The target is a glutaredoxin domain-containing protein from a eukaryote: MSTFFRRLFYTTTPAMSEAAKQKAQKLIDENAVMVFSKSYCPYCTATKTKLKGMGAKYNVLELDQIDDGSAIQDALEKITGQRSVPNIFIGQKHIGGNSDFQALDNSESLIKAAGAL

The starting binder is a minibinder of 93 residues: DFYEELEELKEELEEIEDKVEILRKVKEFIERVHGSSDGDPEKKFSVIFELFDFLRERVIGPEETRRWKSSFAKYGPKEVIEELEKVIEKLEQ

Where does the starting binder sit? Largely around the target's C41-P42-Y43-C44 stretch, the CPYC motif typical of glutaredoxin active sites. Binder helix 3 does most of the work. E42 reaches Y43, P86, G97, N98 and S99, F45 covers P42 and Y43, and F49 covers Y40 and C41. S46 meets S84 and V85, while E50 and D53 pair with the positive charges of R83 and K38. Helix 4 lies against Y40, and Y3 on helix 1 rests on R83 and S84. Every structure and every outcome here is computed; nothing was measured at the bench.

## Candidate 1

Could Y3→D + E42→T + E50→L give the binder a tighter hold on the target? Y3 packs against R83 and S84. E42 packs on Y43, P86, G97 and N98 and hydrogen-bonds to the backbone of N98 and S99. E50 hydrogen-bonds to Q73 and forms a salt bridge with R83.

Result: No, the predicted hold is far looser, and the template stays as it was. The model finds no reliable placement, so new contacts can't be read. One likely factor is that leucine has no charge to offer R83, but three mutations share the blame.

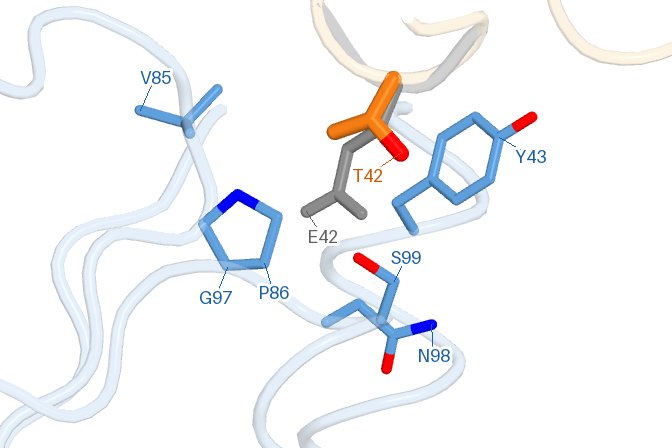
Close-up of E42→T laid onto the earlier pose, near target residues Y43, N98 and S99, with the old side chain gray, the new one orange and the target blue. Only one of the repeated predictions is pictured each time, with dashes for its possible hydrogen bonds; the text follows the consensus of the predictions, so the two can differ.

## Candidate 2

Is the P41→M + S46→V + E57→K variant worse at binding than the template? All three sit on helix 3. P41 only grazes Y43, S46 packs on S84 and hydrogen-bonds to the backbone of V85, and E57 has no steady partner.

Result: Yes, far worse by prediction, so the template is kept. Again the pose is too uncertain to interpret. Valine's side chain can't form the hydrogen bond that serine made, which may contribute.

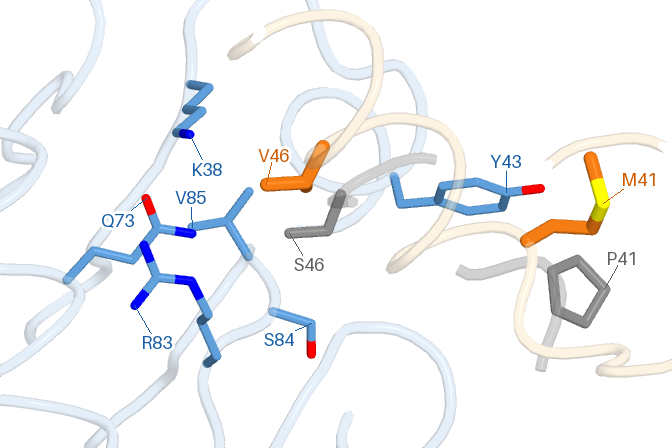
Close-up of S46→V and P41→M, with target residues including Y43, S84 and V85.

## Candidate 3

True or false: the S46→N + E57→L + A73→G variant would outperform the template in binding the target. S46 touches S84 and V85, as before, and E57 touches nothing steadily. A73, on helix 4, packs on P42.

Result: True, it is predicted to outperform it, and all three mutations enter the template. N46 keeps the hydrogen bond to the V85 backbone and now packs on V85 as well as S84. L57 lightly meets Y10, while G73 makes only slight contact with Y40 and P42. Asparagine is larger than serine yet still polar, which may help, though the trial can't divide the credit.

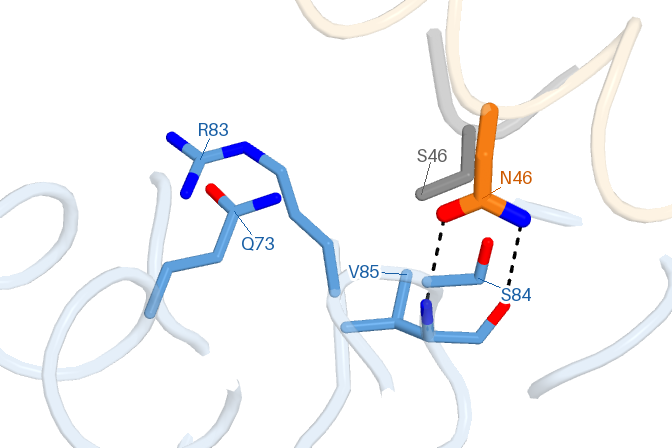
Close-up of S46→N, with target residues Q73, R83, S84 and V85.

## Candidate 4

I need a binder at least as good as the template. Does K43→R + F45→M + E50→D clear that bar? On helix 3, K43 has no steady contact, F45 packs on C41, P42 and Y43, and E50 holds Q73 and R83.

Result: No, it is predicted to fall far short, and the template stands. No trustworthy pose emerges. Aspartate keeps the negative charge but is shorter, and methionine lacks an aromatic ring; either change could matter.

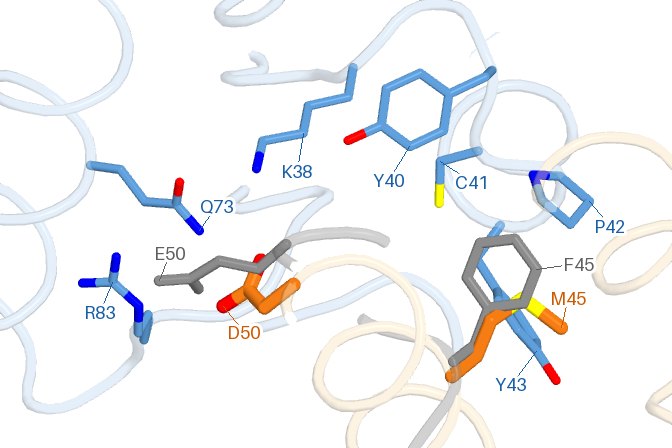
Close-up of F45→M and E50→D, with target residues including P42, Y43, Q73 and R83.

## Candidate 5

How would you describe the impact of E42→W + E50→L + D53→F on binding? These are three acids on helix 3. E42 packs on Y43 and N98 and hydrogen-bonds to S99 and to the backbone of N98 and S99. E50 bonds to Q73 and R83, and D53 forms a salt bridge with K38.

Result: Strongly negative, most likely, so nothing is carried forward. The modelled placement is unreliable. Removing three negative charges, two of them paired with R83 and K38, is a plausible cause.

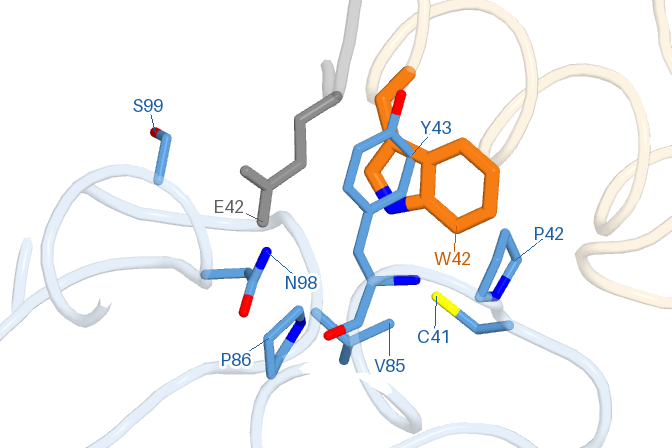
Close-up of E42→W laid onto the earlier pose, with target residues including Y43, P86, N98 and S99.

## Candidate 6

Could F45→R + N46→S + G73→A give the binder a tighter hold on the target? F45 packs on C41, P42 and Y43. N46 touches S84 and V85, and G73 barely reaches Y40 and P42.

Result: No, a much looser hold is predicted, and the template remains. The new contacts can't be resolved. Since S46 and A73 were both present in the starting binder, suspicion falls on F45→R, which puts a charge where an aromatic ring sat.

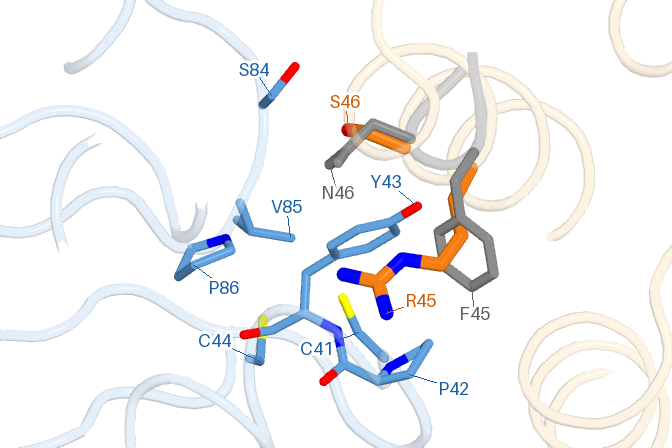
Close-up of N46→S and F45→R laid onto the earlier pose, with target residues including P42, Y43, S84 and V85.

## Candidate 7

Is the E42→K + K43→Y + F45→L variant worse at binding than the template? E42 bonds with N98 and S99 and packs on Y43, K43 makes no steady contact, and F45 covers C41, P42 and Y43.

Result: Yes, much worse by prediction, and the template is unchanged. There is no dependable pose to inspect. Lysine reverses the charge at 42 and leucine removes the ring at 45, so either may be responsible.

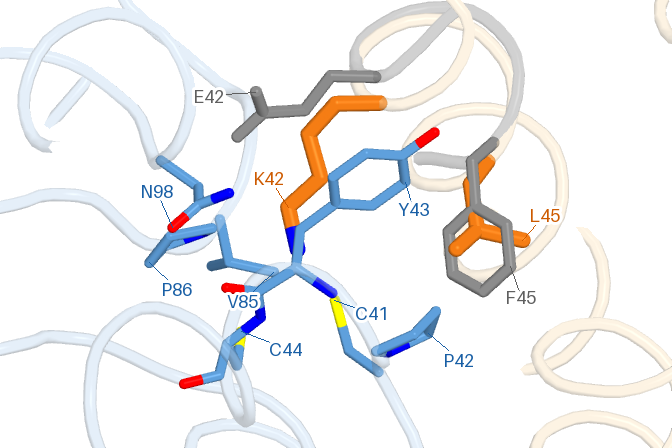
Close-up of E42→K and F45→L laid onto the earlier pose, with target residues including C41, P42, Y43 and N98.

## Candidate 8

True or false: the F45→M + F49→Y + G73→R variant would outperform the template in binding the target. F45 packs on C41, P42 and Y43, F49 on K38, S39, Y40 and C41, and G73 lightly on Y40 and P42.

Result: False, it is predicted to underperform badly, and the template holds. The model can't settle the complex. Tyrosine keeps the ring at 49 but adds a polar hydroxyl, while methionine loses the ring at 45; the trial doesn't say which hurts.

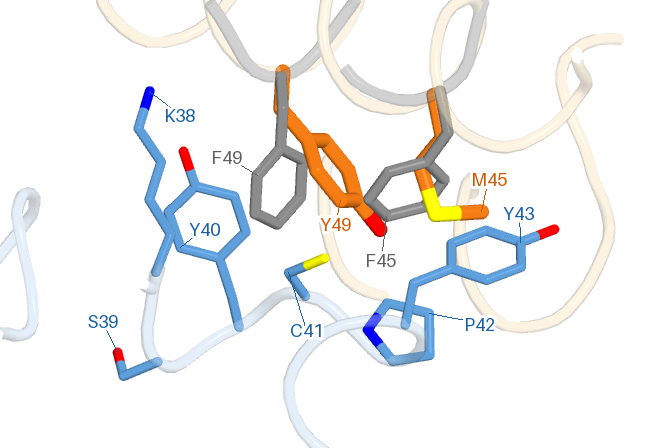
Close-up of F49→Y and F45→M, with target residues K38 to Y43.

## Candidate 9

I need a binder at least as good as the template. Does F45→L + F49→Y + G73→E clear that bar? The same three positions change, with the same old contacts: F45 and F49 along K38 to Y43, and G73 just touching Y40 and P42.

Result: No, the prediction falls far short, and the template stays. Once more the pose is unclear. Position 73 now gains a negative charge instead of a positive one, so the common thread may be the altered aromatic pair.

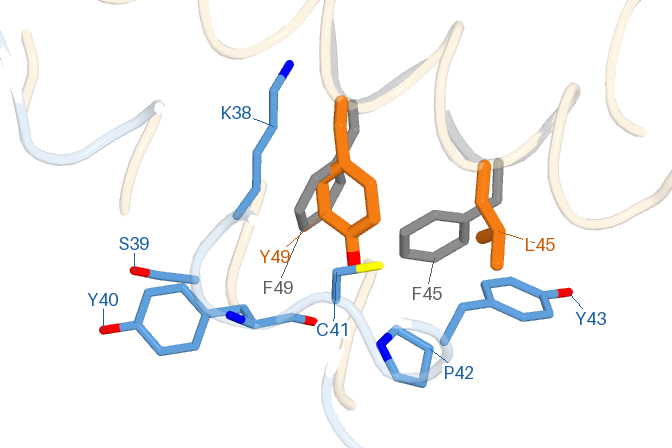
Close-up of F49→Y and F45→L laid onto the earlier pose, with target residues K38 to Y43.

## Candidate 10

How would you describe the impact of E42→N + K43→N + F49→L on binding? E42 bonds with N98 and S99, K43 has no steady partner, and F49 packs on K38, S39, Y40 and C41.

Result: Heavily negative, most likely, and the template is retained. The contacts can't be read with confidence. Asparagine is polar but shorter than glutamate and uncharged, and leucine is no longer aromatic; both are possible causes.

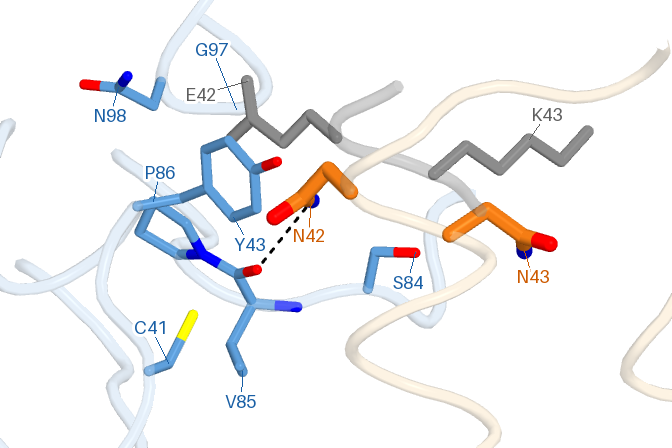
Close-up of E42→N and K43→N, with target residues including Y43, G97 and N98.

## Candidate 11

Could E42→I + E50→S + R66→K give the binder a tighter hold on the target? E42 bonds with N98 and S99, E50 with Q73 and R83, and R66, on helix 4, packs on Y40.

Result: No, the hold is predicted to be far looser, so the template survives. No firm pose appears. R66→K keeps its positive charge, whereas the other two mutations each discard a negative one, perhaps the heavier loss.

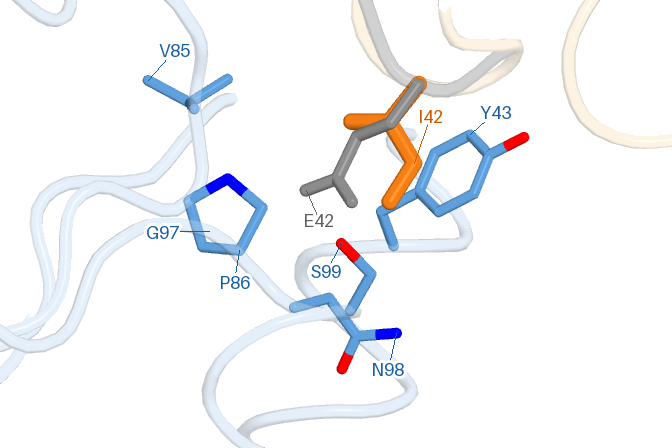
Close-up of E42→I laid onto the earlier pose, with target residues including Y43, N98 and S99.

## Candidate 12

Is the L57→D + R66→E + G73→A variant worse at binding than the template? L57 lightly meets Y10, R66 packs on Y40, and G73 just touches Y40 and P42.

Result: Yes, far worse by prediction, and the template is kept. This time the contacts are readable. D57 and E66 have no steady partners, and A73 touches what G73 did. Elsewhere, E42 loses its hydrogen bond to S99 and N46 its packing on V85. These losses look modest for so large a drop, so the contacts explain it only partly.

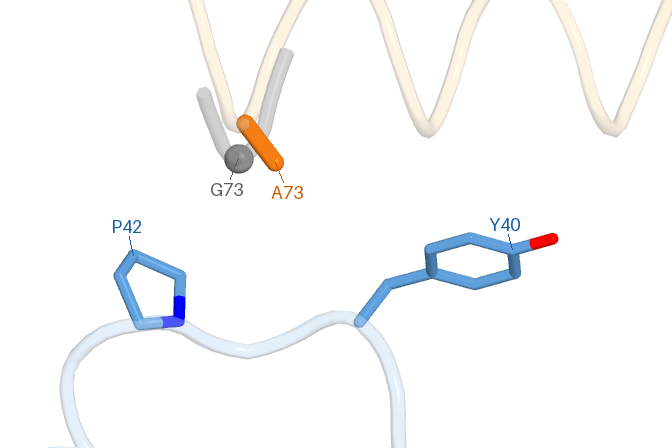
Close-up of G73→A, with target residues Y40 and P42.

## Candidate 13

True or false: the E15→R + R66→H + K69→Q variant would outperform the template in binding the target. E15, on helix 1, forms a salt bridge with R7. On helix 4, R66 packs on Y40, and K69 packs on Y40 and pairs with D64.

Result: False, it is predicted to underperform by a wide margin, and the template stands. The pose shifts. H66 packs on Y40 and hydrogen-bonds to it, but R15 has no steady contact and Q69 only brushes Y40. Two salt bridges are gone, a likely part of the cost.

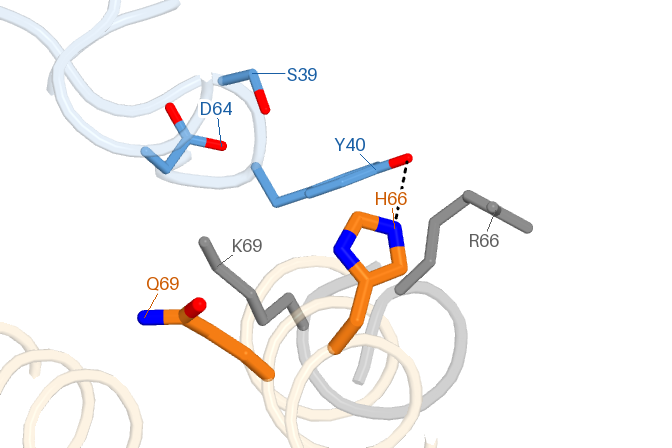
Close-up of K69→Q and R66→H, with target residues S39, Y40 and D64.

## Candidate 14

I need a binder at least as good as the template. Does P41→V + F49→I + E50→Y clear that bar? All are on helix 3: P41 grazes Y43, F49 packs on K38 to C41, and E50 holds Q73 and R83.

Result: No, it is predicted to fall far short, and the template is untouched. The modelled pose is not dependable. Tyrosine can't supply the negative charge that E50 offered R83, which may be one reason among several.

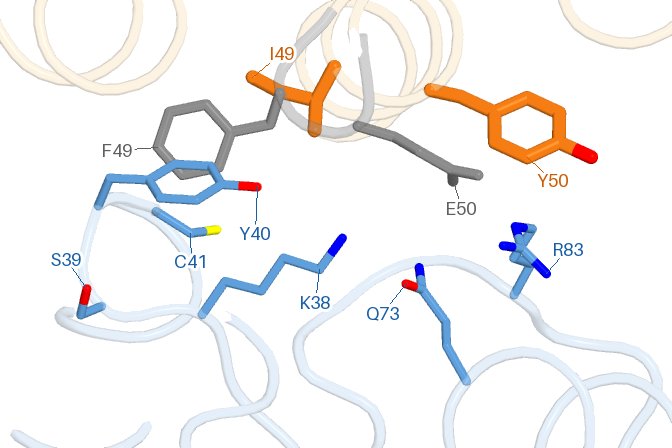
Close-up of E50→Y and F49→I, with target residues including Y40, C41, Q73 and R83.

## Candidate 15

How would you describe the impact of Y3→W + E17→D + R58→G on binding? Y3 packs on R83. E17, in a loop, has no steady contact, and R58, in another loop, packs on Y10.

Result: Positive, most likely, and all three mutations join the template. W3 packs on R83 and S84. D17 packs on S2 and hydrogen-bonds to T3, including its backbone, while G58 barely meets F4. Nearby, I16's backbone hydrogen-bonds to S2, and K19 and I22 pack on F4. These added contacts near the target's start may explain the gain, but no single mutation can claim it.

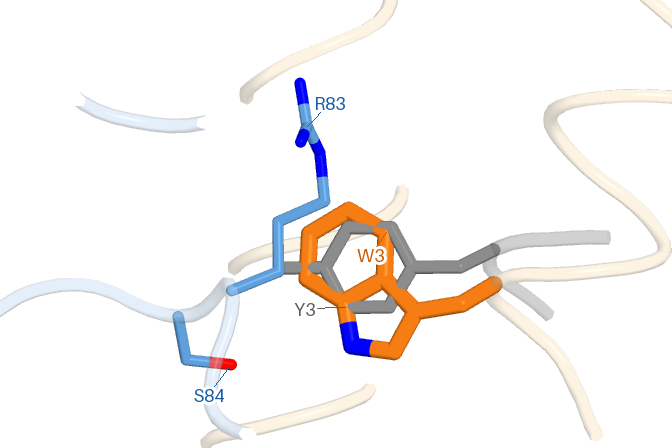
Close-up of Y3→W, with target residues R83 and S84.

## Candidate 16

Could E14→M + D53→Q + V59→P give the binder a tighter hold on the target? E14, on helix 1, packs on F5, pairs with R7 and hydrogen-bonds to Y10. D53 pairs with K38, and V59, in a loop, packs on F4 and F5.

Result: No, a far looser hold is predicted, and the template stays. The binder takes a different pose. M14 has no steady contact, Q53 meets R83 only through a backbone hydrogen bond, and P59 just touches R7 and Y10. Neither methionine nor glutamine carries the charge needed for the lost salt bridges, a probable factor.

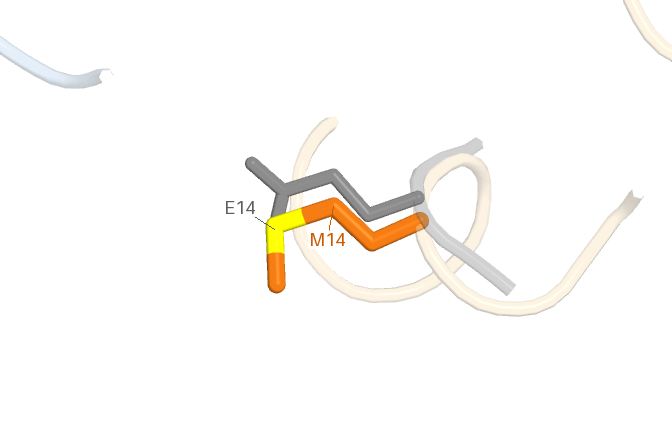
Close-up of E14→M, with the old binder laid onto the new pose and no target residue close enough to be drawn.

## What this target wants

The best design overall is candidate 15, which carries S46→N, E57→L, A73→G, Y3→W, E17→D and R58→G and is predicted to bind better than the starting binder: DFWEELEELKEELEEIDDKVEILRKVKEFIERVHGSSDGDPEKKFNVIFELFDFLRLGVIGPEETRRWKSSFGKYGPKEVIEELEKVIEKLEQ

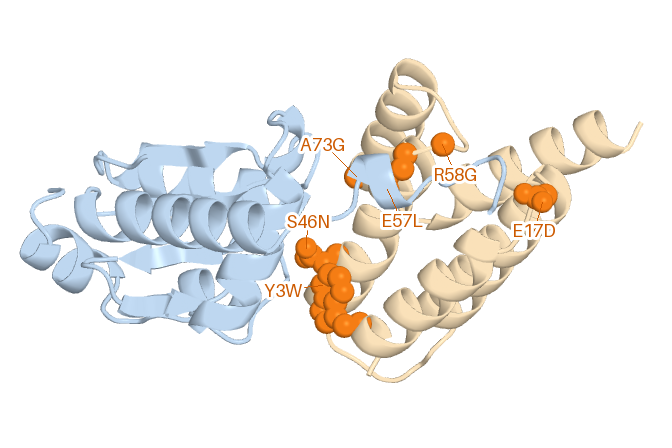
The whole final complex, with the target pale blue, the binder pale orange and the side chains that differ from the start shown as orange spheres.

So what do the predictions favor? Along helix 3, they favor phenylalanine at 45 and 49 against the K38 to Y43 stretch, and glutamate at 42 and 50 facing N98, S99, Q73 and R83. Every replacement tried at these four positions came in a losing combination, though never alone, so the case is consistent rather than proven. At 46, a small polar residue that can reach the V85 backbone looks suitable, with asparagine in the best design.

Around the edges, acids at 14, 15 and 53 suit R7 and K38, and K69 suits D64. An aromatic at 3 fits beside R83, and aspartate at 17 fits near S2 and T3. What should a designer avoid? Most of all, stripping or reversing the charges that pair with the target, and replacing the two phenylalanines. Both remain cautions drawn from grouped mutations, and whether any of these designs truly binds is unknown.